# Mutating a minibinder against a Flavobacterium intein

The target is the N-terminal splicing region of an intein from Flavobacterium.

Target sequence: MKTKITFLLLMIVSVTLYSFKQQTSPVLTLTNIKTNKSIKVCEKYNPDKIEALLGKAITLDKEILEKGEAPVFTFNYDGLVMEMQNDQMKLLTITNKKWKLNKFTIGVNVEDIAAVHEKHDAKFVRDRRFKVKNSKAVIFAQTDSEQKVTKLGVVF

Starting binder: MDDEEVLEEILRLIREEGYRRALLRAIADIVSVTGDPRVRRIARRLLRELLLASNDDEVEEVLREFFRRYRRYFRYISYFILRYLR

The predicted pose of the binder on its target:
Amino acid sequence: MKTKITFLLLMIVSVTLYSFKQQTSPVLTLTNIKTNKSIKVCEKYNPDKIEALLGKAITLDKEILEKGEAPVFTFNYDGLVMEMQNDQMKLLTITNKKWKLNKFTIGVNVEDIAAVHEKHDAKFVRDRRFKVKNSKAVIFAQTDSEQKVTKLGVVF
Amino acid sequence: MDDEEVLEEILRLIREEGYRRALLRAIADIVSVTGDPRVRRIARRLLRELLLASNDDEVEEVLREFFRRYRRYFRYISYFILRYLR
């Protein structure tokens, strides 16, 4: 009796802790549509791991902007530019249909993003920037005259 | 006009919505057209921080910090911005 109750309580606590962790994690996933390889862009990555995860970049630039700062790494891909510093994404931009951010691709109606994400600045009527739940990251979009996304990115 | 006067003129102009959009476009154009990698990186950092700014007070703070920290580049970038806004 005592052993069965203790085991049951441990299982309940484990399930509860697991559920809370799932609810609080921000999820922004960048996916290469052709290869189905992806990264969770809100997580930390050693820059060396980016090319293992997404493939070899066309160019990879390393620059120290100010003395004493960590280097900034810029990964250039066809239709994707990513900038990292301190093992964290700082800026990424997609410009073609090879990539998606969560379910959003180039060519979607910007209102599909607005249906899921709050605007970043409610006072800026034409703002195409959106909040990310549980994160300081900001999604930004440029659109054509038909409100179709032509550039989609995230700043951190 | 001196650097401080240029900064205050830019800050005055961005209070209007149209000039805030023009500022963001001007910075993005510097990033794409400059041949100087240092200017490109500084302009890209400025663009990133302006995109993160959620109100006019934050925009002003970003521009004042940029002026303080990157003073050597301020004349080039600010000259480009003011020509763009005209």

All structures and outcomes here are computed predictions, with no experimental check behind them.

## Step 1: R38L, R41E and L51Q

These mutations sit in the binder's helix 3. Arg38 hydrogen-bonds to the backbone of target Leu65, and Arg41 forms salt bridges with target Glu63 and Glu83. Leu51 rests against target Arg129, Phe140 and Val155.

With all three mutations, the binder's predicted hold loosens sharply. No reliable binding arrangement emerges. Putting an acid among acids and making a hydrophobic contact polar could both hurt. The starting design remains the template, the best design so far and the base for the next step.

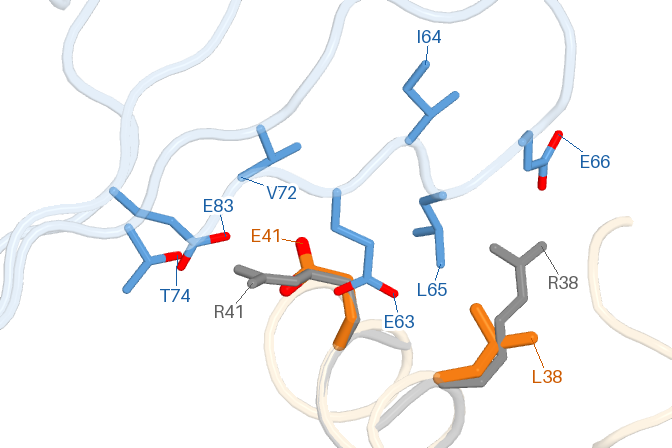
R41E and R38L near target Glu63, Leu65 and Glu83, with old side chains gray, new ones orange and target residues blue. Dashes in these pictures mark polar contacts in a single prediction; the text goes by what most predictions agree on, which may be fewer bonds.

## Step 2: R20F and R38K

Binder Arg20, in helix 2, pairs with target Asp121 but lies near the positive target Arg129. Binder Arg38 touches target Leu65.

With R20F and R38K built in, the target is expected to find the binder a tighter partner. Phe20 lies against target Phe124 and Arg129, Lys38 keeps the arginine's contacts, and binder Leu50 gains a backbone hydrogen bond to Arg129. Trading charge repulsion for aromatic packing is a plausible cause, though neither mutation is tested alone. Both enter the template.

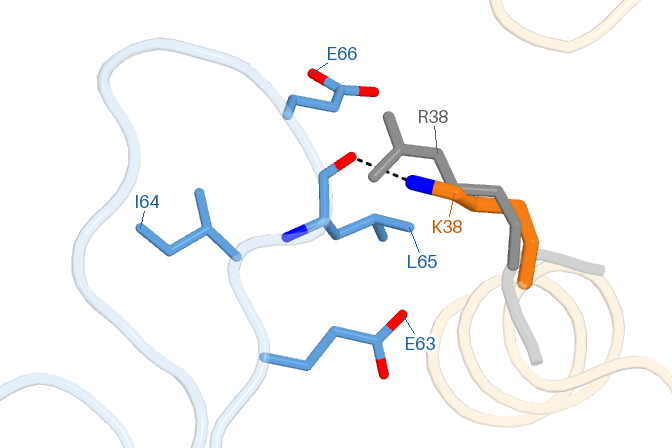
R38K beside target residues Glu63 through Glu66.

## Step 3: N55S

Asn55, in the binder loop after helix 3, only grazes target Asp121.

The computed effect of N55S, judged against the template, is an improvement. Ser55 merely brushes target Ala122 and Val125, but binder Arg25 now meets target Gln142, and binder Asp56 hydrogen-bonds to the backbone of target Phe124. The smaller side chain may let its neighbours settle more favorably. N55S is kept.

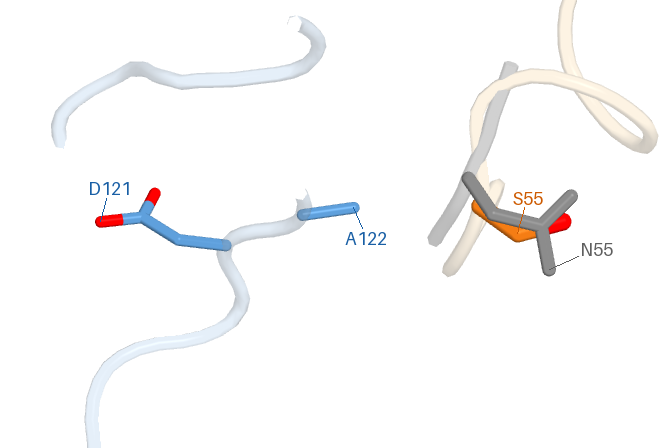
N55S near target Asp121 and Ala122.

## Step 4: P37T, R45H and R48D

In binder helix 3, Pro37 skims target Glu63, while Arg45 touches target Leu65 and pairs with Glu69. Arg48 lies against target Lys90 and Val155 and hydrogen-bonds to the Phe156 backbone.

Here's what the trio does: it greatly lowers predicted affinity. The binder can no longer be placed with confidence. Shorter side chains probably cannot replace the arginines' contacts, but no one mutation can be blamed. The template stands.

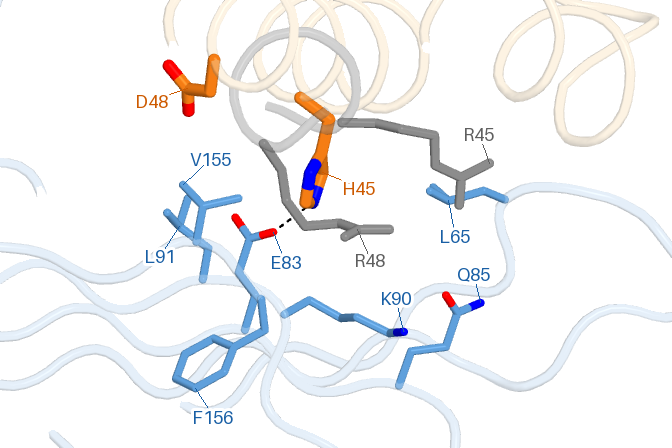
R45H and R48D with target Leu65, Lys90, Val155 and Phe156.

## Step 5: P37K

Binder Pro37, with its faint contact to target Glu63, now changes alone.

With P37K, the modelled hold is essentially unchanged. Lys37 only skirts target Asp61 and Glu63, apparently too loosely for the opposite charges to help. Proline stays.

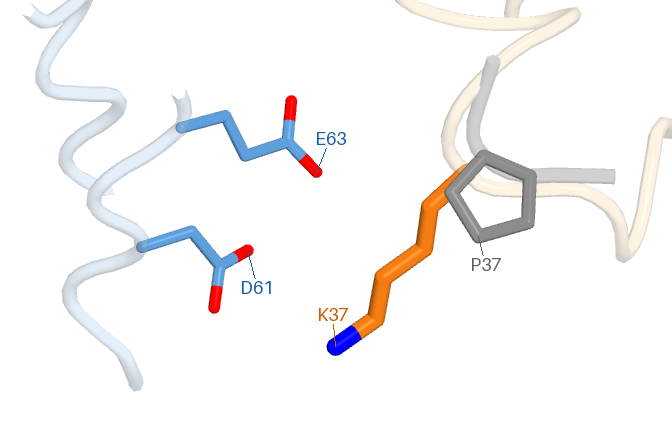
P37K near target Asp61 and Glu63.

## Step 6: F20L and R21K

In the current template, Phe20 contacts target Val125, Asp127 and Arg129, and its neighbour Arg21 forms a salt bridge with Asp127.

Given F20L and R21K, the target is predicted to find the binder a far looser partner. Leu20 meets only target Phe124, which Lys21 hardly reaches. Binder Leu24, Arg25 and Asp56 also lose contacts, suggesting that this side of the interface shifts. Neither mutation is kept.

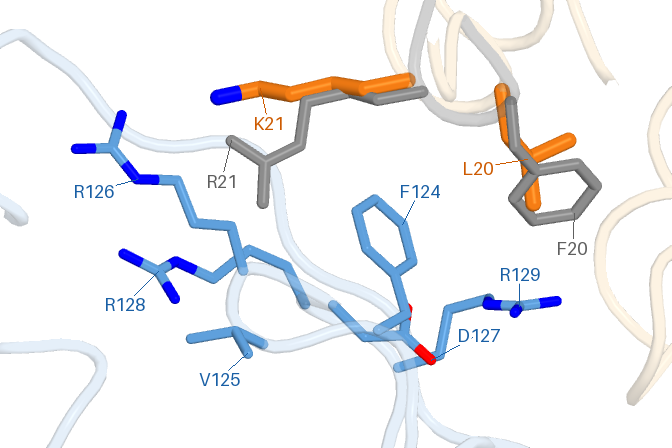
F20L and R21K along target residues Phe124 through Arg129.

## Step 7: I14Q and F20W

Ile14, in binder helix 1, lightly touches target Phe124, while binder Phe20 sits against target Val125, Asp127 and Arg129.

The pair's effect on predicted binding is a large reduction. Gln14 has no lasting contact, and Trp20 rests on Phe124. Binder Arg21, Leu24 and Arg25 lose packing, although Arg44 and Asp56 gain contacts. The bigger ring may fit poorly, or polar Gln14 may unsettle the binder. The template is retained.

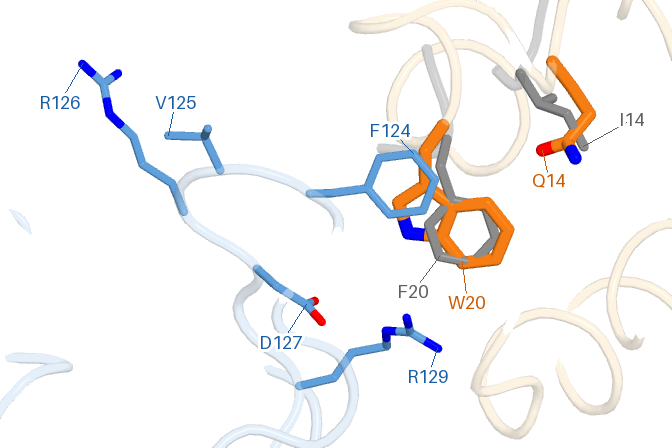
F20W and I14Q with target Phe124, Val125, Asp127 and Arg129.

## Step 8: F20Y and K38E

Binder Phe20 starts from those same contacts, and Lys38 hydrogen-bonds to the backbone of target Leu65.

Here's what these mutations do: they cut computed affinity steeply. Tyr20 touches target Phe124 and Val125, Glu38 finds no stable partner, and binder Arg21 and Leu24 let go of target Asp127. The added hydroxyl could be responsible, as could a negative charge near the target's glutamates. Both are dropped.

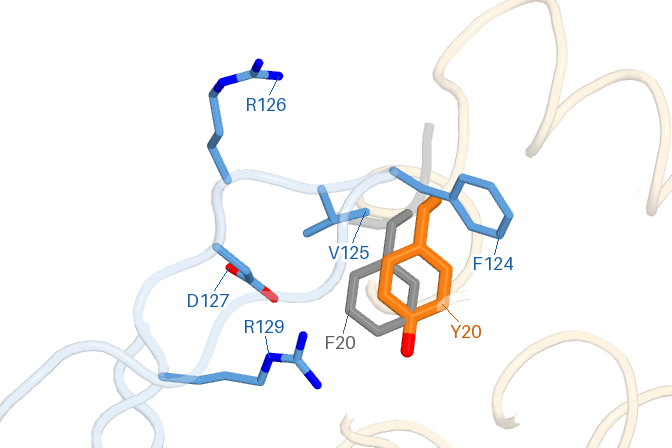
F20Y beside target Phe124, Val125, Asp127 and Arg129.

## Step 9: A28M, R41T and A53S

Ala28, in binder helix 2, has no consistent target contact. Binder Arg41 pairs with target Glu63 and touches Leu65, while the binder's loop residue Ala53 makes backbone hydrogen bonds to target His120 and Arg129.

With these three, the predicted hold tightens. Met28 reaches target Phe140 and Gln142, Thr41 fits against target Glu63, Leu65 and Val72, and Ser53 keeps the Arg129 bond. Binder Arg40, Arg44 and Arg45 gain contacts with target Asp61, Glu83 and Gln85 respectively, while binder Phe20, Arg21 and Leu24 lose some packing.

Methionine may fill a gap while compact threonine lets helix 3 settle, but their contributions cannot be separated. All three join the template.

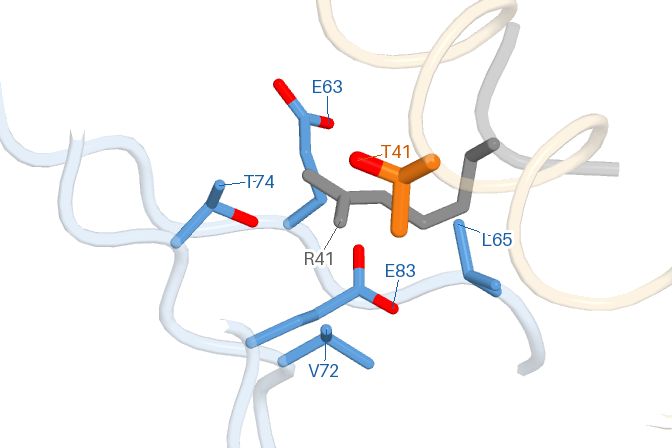
R41T among target Glu63, Leu65 and Val72.

## Step 10: R25M, R48Q and D56E

Binder Arg25 now only grazes target Gln142. Binder Arg48 contacts target Lys90, Val155 and Phe156, and Asp56, in helix 4, pairs with target Lys123.

If these mutations go in, the target is expected to find much the same partner. Met25 remains marginal, and Glu56 leans on target Phe124. Gln48 loses the Phe156 hydrogen bond but keeps its packing, and relief from repulsion by Lys90 may compensate. None is carried forward.

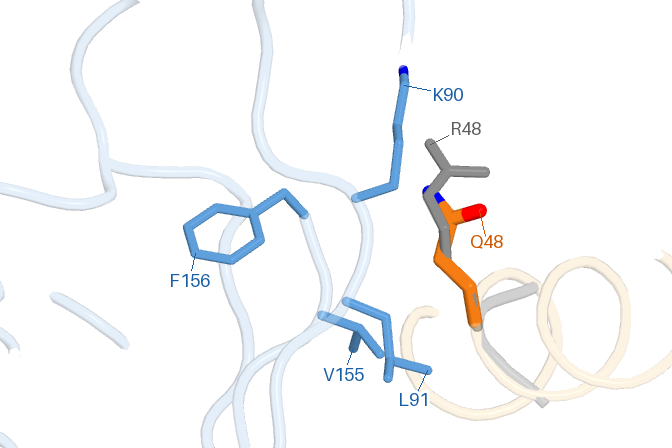
R48Q with target Lys90, Leu91, Val155 and Phe156.

## Step 11: S54E

The binder's loop residue Ser54 just brushes target His120 and Asp121.

The computed effect of S54E is about neutral. Glu54 scarcely reaches target His120 and Ala122, so it probably faces mostly solvent. Binder Pro37 gains a contact with target Asp61, but the template keeps its serine.

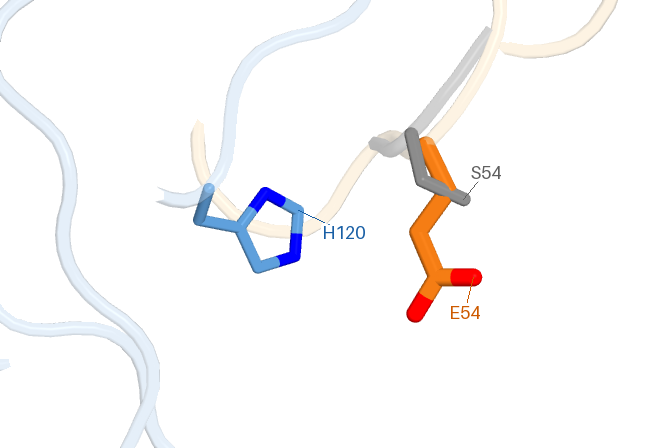
S54E next to target His120.

## Step 12: R44Y, R45Y and R48D

Binder Arg44 forms a salt bridge with target Glu83, and Arg45 does so with target Glu66 and Glu69. Arg48 lies across target Lys90 and Val155.

Here's what replacing all three does: predicted affinity falls a long way. No dependable binding arrangement remains. Removing so much positive charge opposite an acidic surface is a likely cause. Asp48 also appears in step 4, but is never tested alone. The template stays.

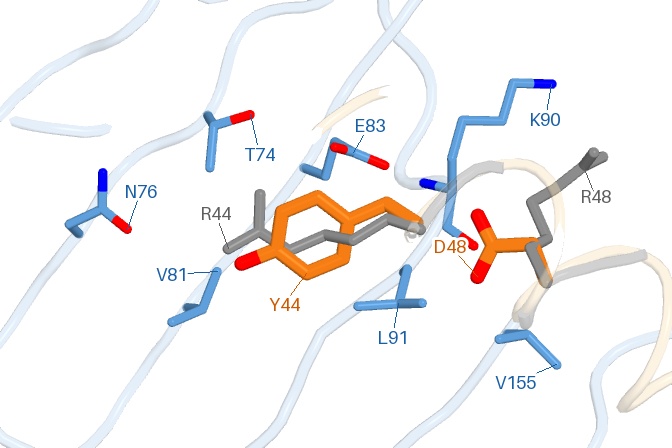
R44Y and R48D near target Glu83, Lys90 and Val155.

## Step 13: L46V

Leu46 belongs to binder helix 3 but makes no persistent contact with the target.

With L46V, the modelled hold stays about the same. Valine makes no lasting contact either, and the binder seems to tolerate the smaller hydrophobic group. Leucine remains.

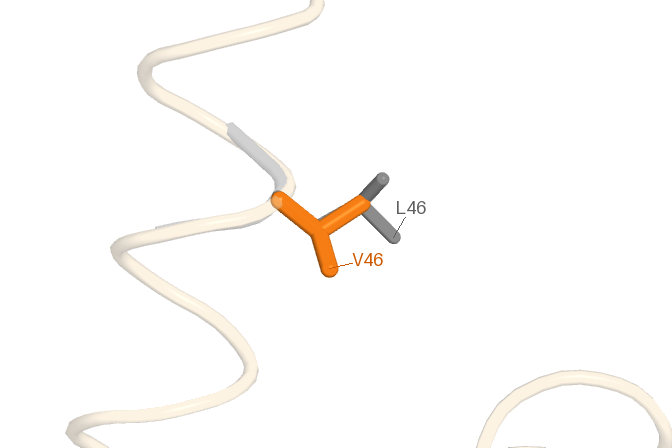
L46V, with no target residue near enough to show.

## Step 14: F20R, M28E and S54E

Binder Phe20 now rests on target Phe124 and Arg129, and Met28 on target Phe140 and Gln142. Ser54 skims target His120 and Asp121.

With this set, the target is predicted to find a roughly equal partner. Arg20 touches Phe124 and hydrogen-bonds to the backbone of target Lys123. Glu28 hydrogen-bonds to Gln142 and pairs with target Lys151, while Glu54 lies against His120. New polar contacts may offset lost hydrophobic ones. The template is unchanged.

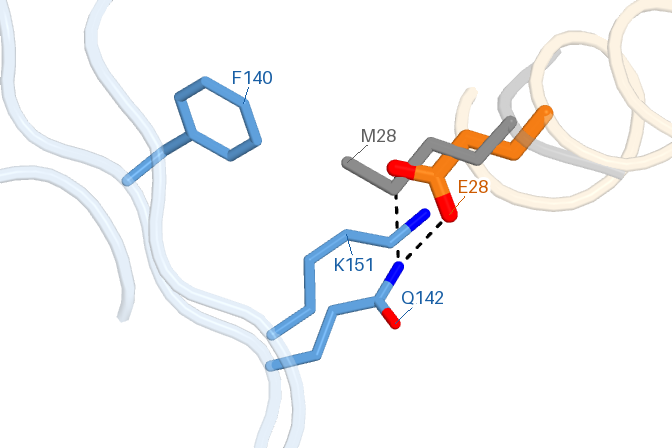
M28E with target Phe140, Gln142 and Lys151.

## Step 15: V31H

Val31, in binder helix 2, has no regular partner on the target.

The predicted effect of V31H is roughly neutral. His31 also lacks a partner, which probably explains the tolerance. Binder Arg44 gains a hydrogen bond to target Thr74, while Arg40 loses its salt bridge. The mutation is left out.

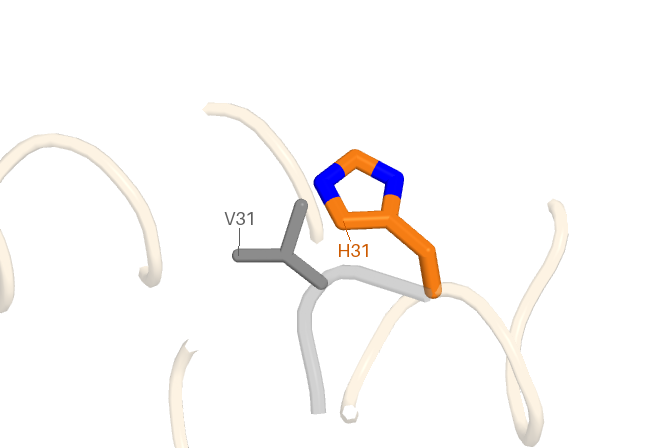
V31H, with no target residue close enough to draw.

## What this target wants

The best design comes from step 9. It carries R20F, A28M, R38K, R41T, A53S and N55S, has a confidently modelled interface, and is predicted to bind far better than the start.

Final binder: MDDEEVLEEILRLIREEGYFRALLRAIMDIVSVTGDPKVRTIARRLLRELLLSSSDDEVEEVLREFFRRYRRYFRYISYFILRYLR

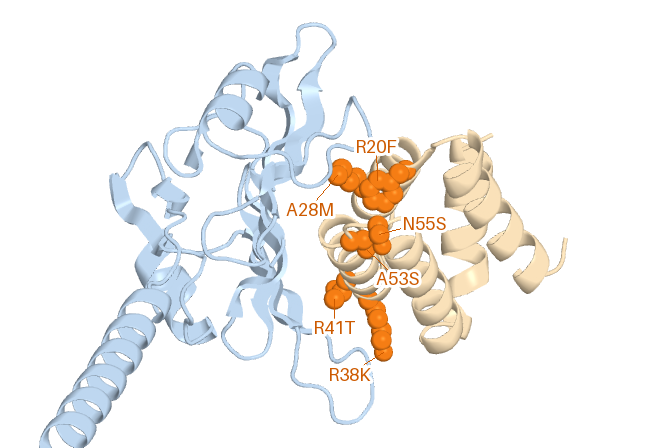
The final complex, with the target pale blue, the binder pale orange and mutated side chains as orange spheres.

The predictions favor a positively charged helix 3, with Arg40, Arg44 and Arg45 facing target Asp61, Glu83, Glu66 and Glu69. Binder Lys38, Thr41 and Ile42 gather around target Leu65, so position 41 need not be charged. Hydrophobic Leu51 and Leu52 cover target Val138, Phe140, Val155 and Phe156, and backbone hydrogen bonds from binder positions 51 and 53 hold target Arg129. Binder position 48 appears to suit a long side chain, arginine or glutamine.

Elsewhere on the binder, they favor a small serine at 55, the only gain traced to a single mutation. Phe20 and Met28 supply packing, though Arg20 and Glu28 do about as well alongside S54E.

The combinations to avoid strip several arginines from helix 3 or put acids at 38, 41 or 48. Designs with leucine, tryptophan or tyrosine at 20 also fare poorly in the predictions, although each carries a second mutation that may share the blame.